The target is a BON domain-containing protein from Bacillota.

Target sequence: MWIRSQNGNILAYCQTLGFSEDGYGIAEVRDNCILILGDYETPEQAKYVMDMISQSVGHQVGVFQMPKEVRL

Starting binder: MSEIEKRAEKIIKEVDRRMEEENFSGYQEVVELINSVFSEYGLPPLTEEEVEEAIYIAINVQGFSESEADDPEFLFQLARKLLRRVKKKLQ

The two are predicted to dock like this:
Amino acid sequence: MWIRSQNGNILAYCQTLGFSEDGYGIAEVRDNCILILGDYETPEQAKYVMDMISQSVGHQVGVFQMPKEVRL
Amino acid sequence: MSEIEKRAEKIIKEVDRRMEEENFSGYQEVVELINSVFSEYGLPPLTEEEVEEAIYIAINVQGFSESEADDPEFLFQLARKLLRRVKKKLQ
Repeated sequence: MWIRSQNGNILAYCQTLGFSEDGYGIAEVRDNCILILGDYETPEQAKYVMDMISQSVGHQVGVFQMPKEVRL
Repeated sequence: MSEIEKRAEKIIKEVDRRMEEENFSGYQEVVELINSVFSEYGLPPLTEEEVEEAIYIAINVQGFSESEADDPEFLFQLARKLLRRVKKKLQ
């Protein structure tokens, strides 16, 4: 799926997403590269954004925009 | 709340308290402040890798520019990233 990074500077076609090691970020992993697409204030906020991405897969969203901030 | 979590919270609050009382000309002064608090609590200083990663995320993921290096919001966000591993450093 197409994801636009949090700051808007990257548009990536993503196949595999994971949390960063500390759990605050969401990254696309390919080969020996990790592309961080967004970084949030808490791991709970990052999980919420991952859930938003998961939901967007079922709704055929053309490009998912990583939110700048998350309010829980 | 675990003892590690309580100690981590104390360290983070002390850094936040001291940062509110000071003006900074750059991120290196923030690193020095954090390292001073870490030393008082028996923690090792921040590594060069940890500092570089936090700066990378602030600029290349969150969208701060290098021209904002002395901006209070950038420095606070950088400090928050540097403090994420306090619990891990306590173990």

All structures here are computed, and every effect on binding is a judgment drawn from a predicted interface, not a measurement.

Round 1 makes the binder mutations I59L/R84I, and the variant ranks lower than the starting design. The first reshapes a hydrophobic side chain in helix 3, and the second removes a positive charge from helix 4. Neither design is placed reliably on the target, so no contact can account for the difference.

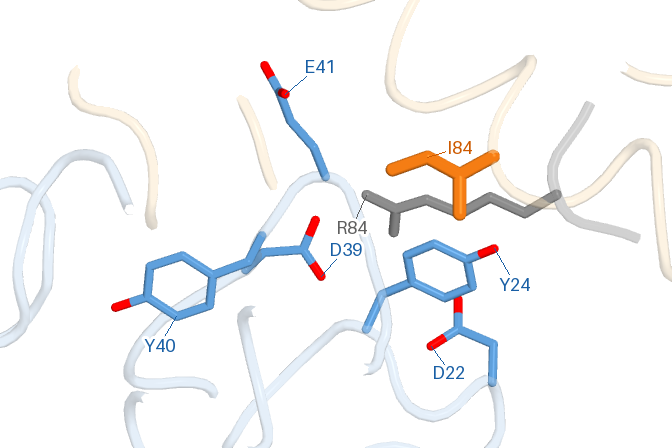
R84I near target D22, Y24, D39 and E41, with the old side chain gray, the new one orange and the target's residues blue. These views use one predicted model apiece and draw its polar contacts as dashes; the text counts only contacts that most of the models share.

In round 2, V61T/R80S is predicted to weaken binding. Threonine keeps the branched shape of valine in helix 3 but trades a methyl group for a hydroxyl, while serine replaces a long, charged side chain in helix 4. The binding geometry stays uncertain.

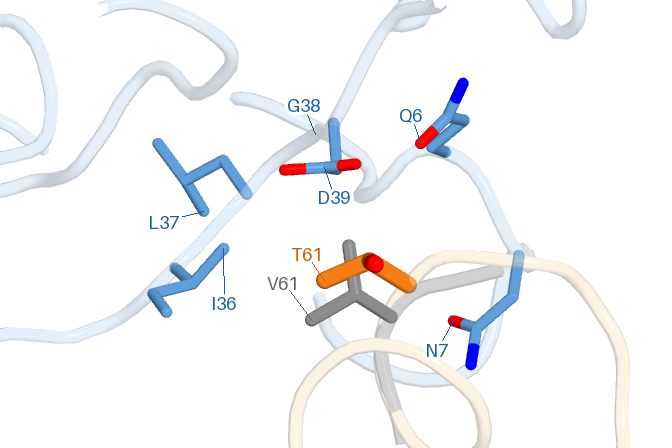
V61T with target Q6, N7 and I36 to D39.

Round 3 changes neighbors in helix 3 with N60S/V61E, and predicted affinity falls. One polar side chain shortens, and a hydrophobic one becomes an acid. Burying a carboxylate is generally costly, but without a dependable model of the complex that explanation cannot be checked.

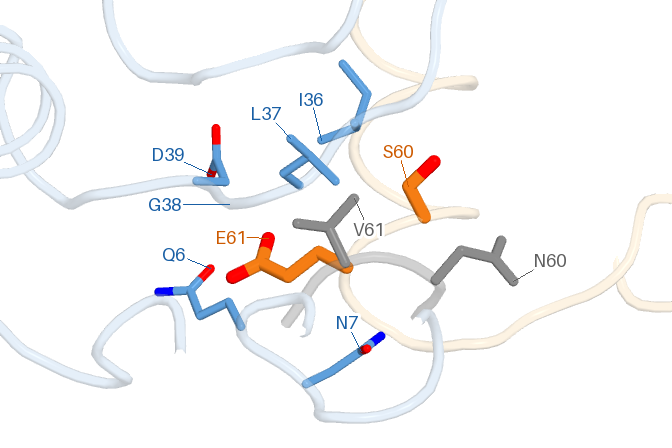
N60S/V61E beside target Q6, N7 and I36 to D39.

V61F/R85N, in round 4, ranks below the parent. Position 61 stays hydrophobic but gains a bulky ring, and helix 4 loses a positive charge. The added nonpolar surface brings no well-defined docking.

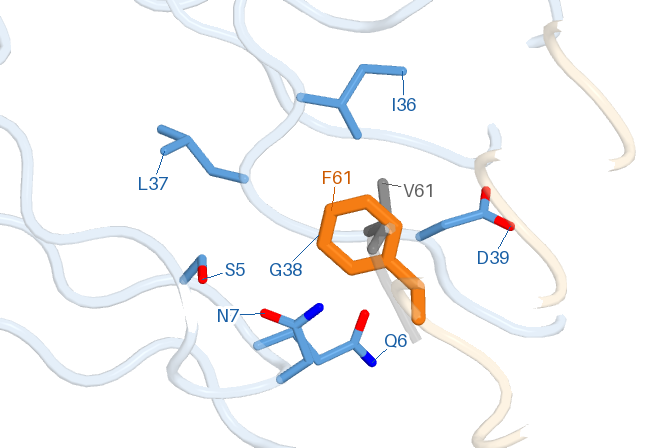
V61F with target S5 to N7 and I36 to D39.

Round 5 brings Q62M/K81A, which lowers predicted affinity. Both side chains lose their hydrogen-bonding ends, an amide in helix 3 and an amine in helix 4. How either version meets the target is unresolved.

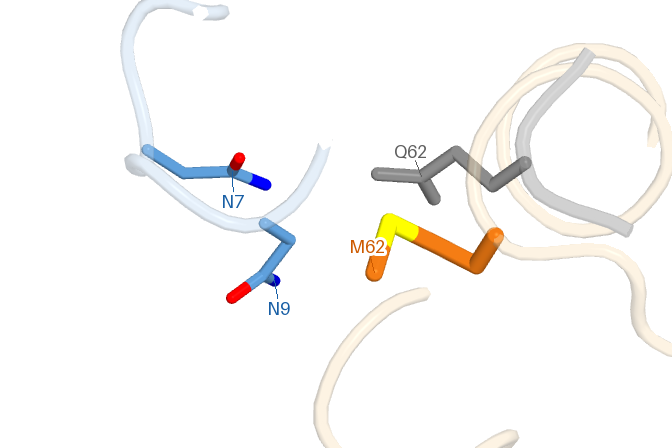
Q62M near target N7 and N9, with the old binder superimposed on the new pose.

With I57S/Q62S in round 6, the design ranks lower. Small serines replace a hydrophobic side chain and a longer polar one in helix 3. This leaves less surface to bury, although the models are too uncertain to show whether that matters.

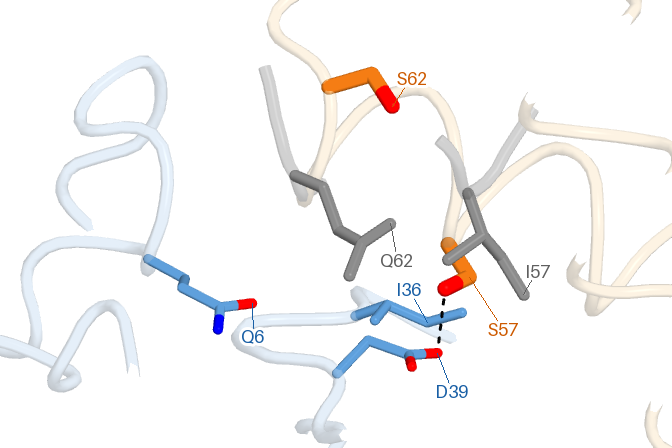
I57S/Q62S with target Q6, I36 and D39.

Round 7 tries I57T/R80G, and binding is predicted to weaken. Threonine makes position 57 smaller and more polar, and glycine removes the side chain at 80 altogether. Glycine tends to destabilize helices, a possible cost to helix 4, but there are no trustworthy contacts to compare.

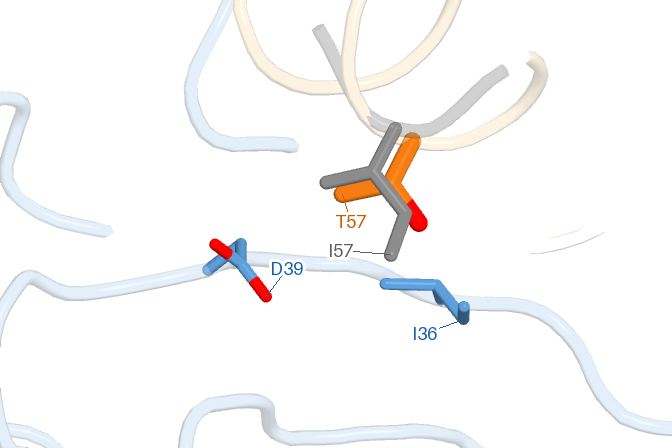
I57T beside target I36 and D39.

In round 8, Q62N/K81L ranks lower. The amide at 62 moves closer to the backbone, and leucine replaces the charge at 81 with a nonpolar group. The variant has no settled position on the target, and the starting design remains the parent.

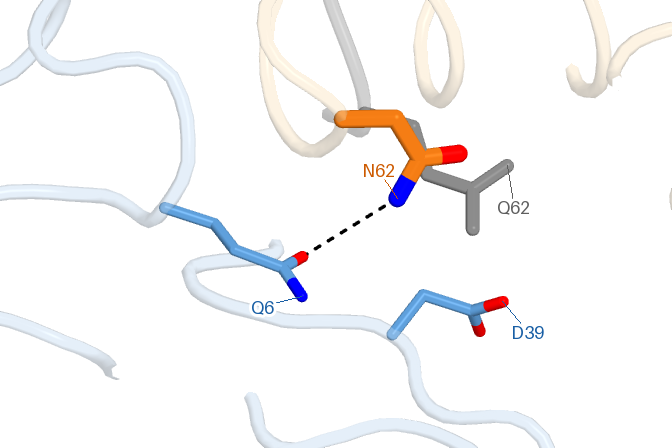
Q62N with target Q6 and D39.

Round 9 places R80N/L83A in helix 4, and predicted affinity rises. The binder now adopts a credible pose. Its N80 rests against target E41 and hydrogen-bonds to that residue's backbone, while A83 has no persistent contact with the target. A short amide plausibly suits an exposed loop backbone better than a long, flexible arginine does, but the smaller side chain at 83 could also help indirectly. Both mutations are carried forward.

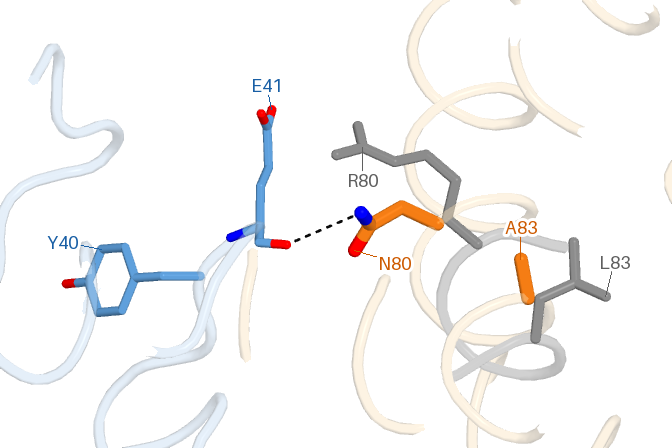
R80N/L83A with target Y40 and E41.

Round 10 introduces V61S/K87R, and the design ranks far lower than its new parent. In the parent, V61 lies against I36 and G38 of a target strand and forms a main-chain hydrogen bond with target N7, while binder K87 hydrogen-bonds to target Y24. The variant can no longer be docked with confidence. Serine could in principle keep the main-chain bond, but it lacks valine's nonpolar surface, and arginine changes the reach and shape of the donor at 87. Either could be responsible.

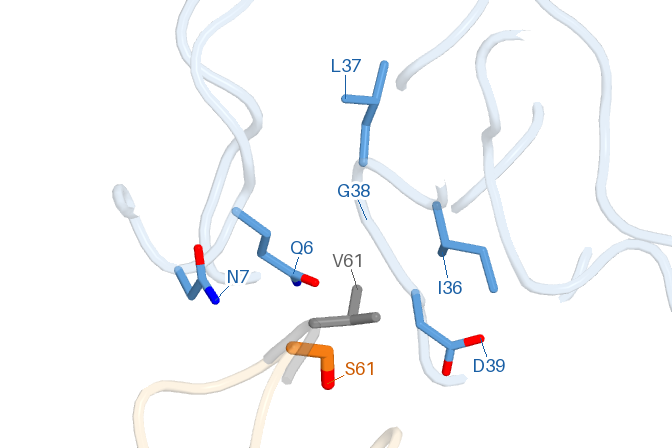
V61S near target Q6, N7 and I36 to D39, with the variant superimposed on the earlier design's pose.

Q62R/K81N, in round 11, is predicted to weaken binding. Binder Q62 only grazes target Q6, N7 and D39, whereas R62 lies against D39, forms a salt bridge with it and hydrogen-bonds to its backbone. Meanwhile K81 gives up its own salt bridge to D39, which N81 scarcely reaches. Binder Q77 and N80 also stop resting against target E41, and binder E73 is no longer close to that acid. Pairing with D39 from helix 3 apparently does not make up for the looser fit of helix 4.

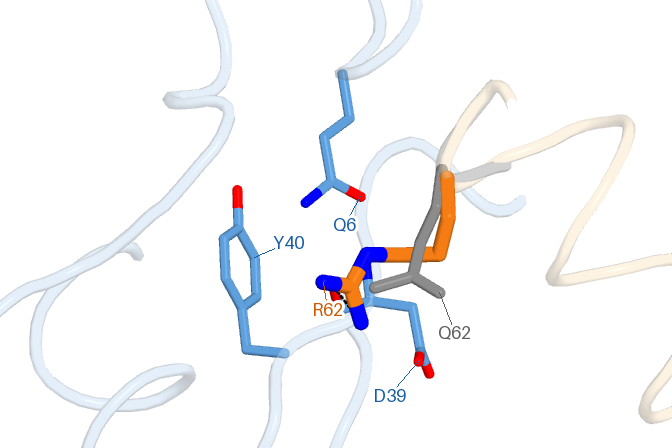
Q62R with target Q6, D39 and Y40.

In round 12, R7K/I57L raises predicted affinity sharply. Position 7, in helix 1, has no lasting target contact as arginine or lysine. In helix 3, I57 lies against target D39, and L57 reaches both D39 and I36. Leucine branches farther from the backbone than isoleucine and is more favorable in a helix, so it may fit the strand better. That makes I57L the likelier cause, though it is not tested alone. The pair joins the parent.

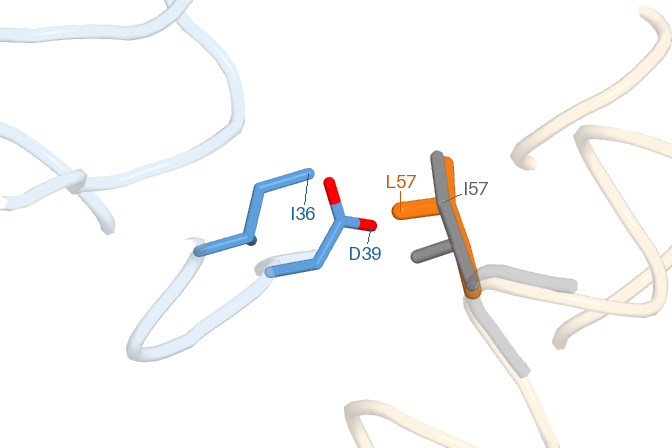
I57L beside target I36 and D39.

Round 13 makes S39A/K81I, and predicted affinity falls steeply. Binder S39, in helix 2, has no regular contact with the target, but K81 forms the salt bridge to target D39. Isoleucine cannot pair with an acid, and the variant loses its defined pose. Every replacement of K81 has come in a lower-ranked design, which suggests that the charge matters, although another mutation has always accompanied it.

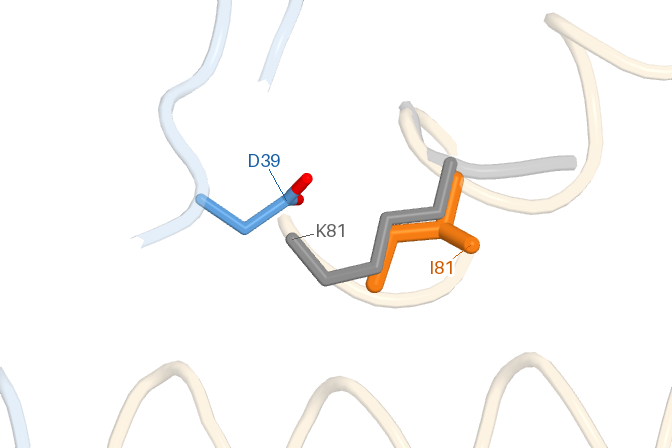
K81I with target D39.

With N60D/Q77K in round 14, the design ranks lower. Binder D60 keeps the hydrogen bond that N60 makes through its backbone to target N7. At 77, glutamine's hydrogen bond and close fit against target E41 give way to a lysine salt bridge. Binder Q62 gains a hydrogen bond to the backbone of target D39, and binder E73 no longer sits near the like charge of E41. These changes look mostly favorable and do not explain the result. The snug glutamine may be worth more than an exposed ion pair, or the new acid at 60 may be unwelcome on an acidic target.

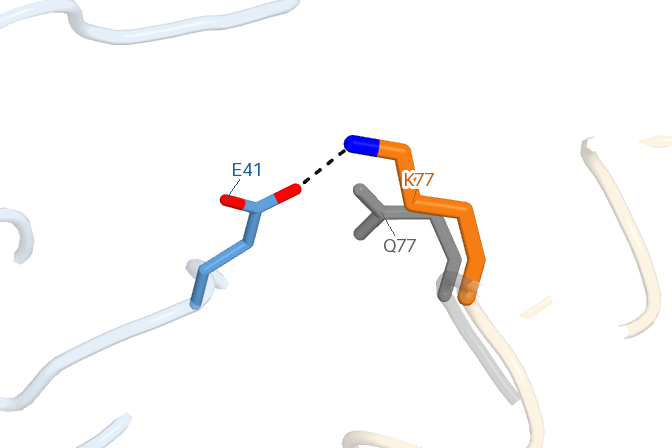
Q77K with target E41.

Round 15 alters helix 4 with Q77M/K88E, which is predicted to weaken binding greatly. M77 still lies against target E41 but loses glutamine's hydrogen bond. The charge reversal at 88 removes a salt bridge to target E21, and E88 makes no sustained target contact. Repulsion from the acidic loop holding E21 and D22 is a reasonable suspect, alongside the lost hydrogen bond. Binder E73 again leaves the vicinity of E41, without rescuing the design.

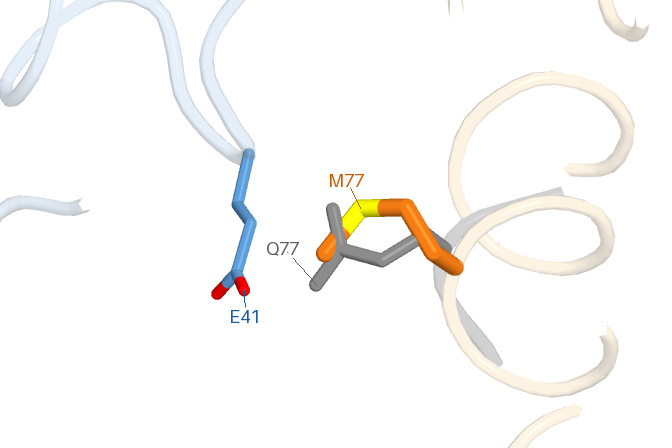
Q77M with target E41.

In round 16, L57F/Q62W ranks far below the parent. Binder L57 fits against target I36 and D39, and Q62 lightly brushes target Q6, N7, D39 and K68. With aromatic rings at both positions, no reliable complex emerges. Helix 3 probably lies too close to the target to accommodate so much bulk, though either ring could be the obstacle.

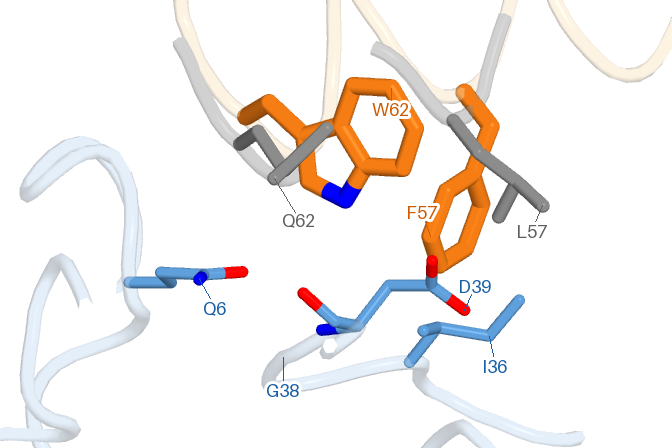
L57F/Q62W near target Q6, I36, G38 and D39, with the variant superimposed on the earlier design's pose.

Round 17 brings I12M/E53Y, and binding is predicted to strengthen. Position 12, in helix 1, only skims target Y24 before and after. In helix 3, E53 has no consistent target contact, while Y53 just reaches target I36. Such light contacts explain little. Removing an acid near a negatively charged surface may help, as may altered packing within the binder. Both mutations are kept.

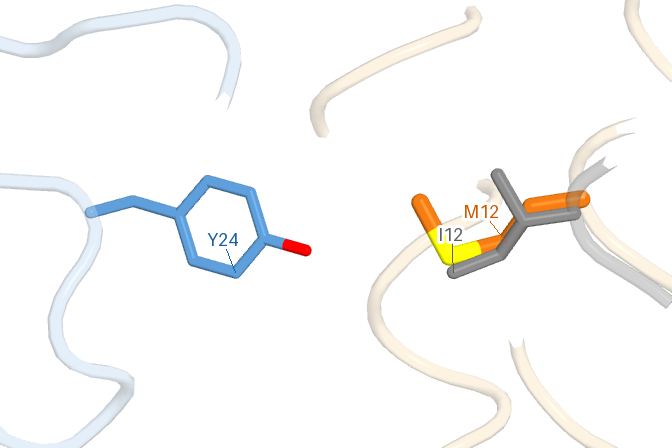
I12M beside target Y24.

This variant is the best design overall. It carries R7K/I12M/E53Y/I57L/R80N/L83A, ranks far higher than the start and has a confidently predicted interface.

Final binder: MSEIEKKAEKIMKEVDRRMEEENFSGYQEVVELINSVFSEYGLPPLTEEEVEYAIYLAINVQGFSESEADDPEFLFQLANKLARRVKKKLQ

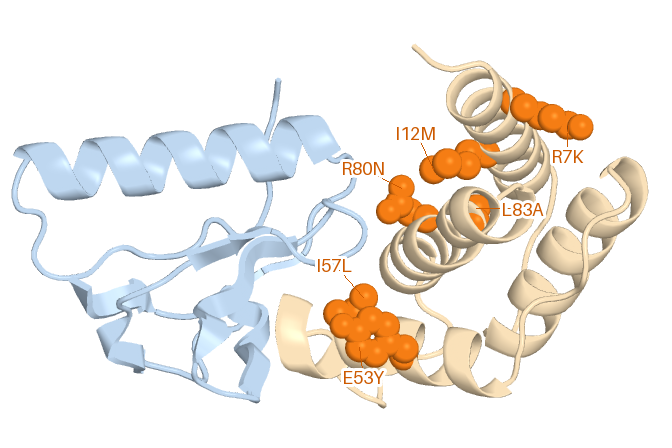
The whole final complex, with the target pale blue, the binder pale orange and the side chains that differ from the start as orange spheres.

The predictions favor a binder that meets this target with helices 3 and 4, though mutations always come in pairs, so the preference at any one position is an inference. Helix 3 does best with medium-sized aliphatic side chains against the target's strand: leucine at 57, which in the final model rests on D39, and valine at 61, on I36 and G38. Binder N60 and V61 hydrogen-bond through their backbones to target N7, and Q62 makes a backbone hydrogen bond with target K68.

Helix 4 supplies neutral amides and positive charges. Binder Q77 and N80 both lie against target E41, with Q77 hydrogen-bonding to the residue and N80 to its backbone. Binder K81 forms a salt bridge with target D39, R84 bridges D22 and D39 while resting on Y24, K87 hydrogen-bonds to Y24, and K88 pairs with E21. Binder E73 remains near the like charge of target E41, but the variants that lose this proximity rank lower, so relieving it has no demonstrated benefit.

The predictions argue against polar or aromatic replacements at 57 and 61, against exchanging the glutamines at 62 and 77, and against removing the positive charge at 81 or reversing it at 88. A new salt bridge is not enough when it displaces a close fit. The favored design keeps compact hydrophobic residues on the strand, amides at target E41 and basic side chains facing target E21, D22 and D39.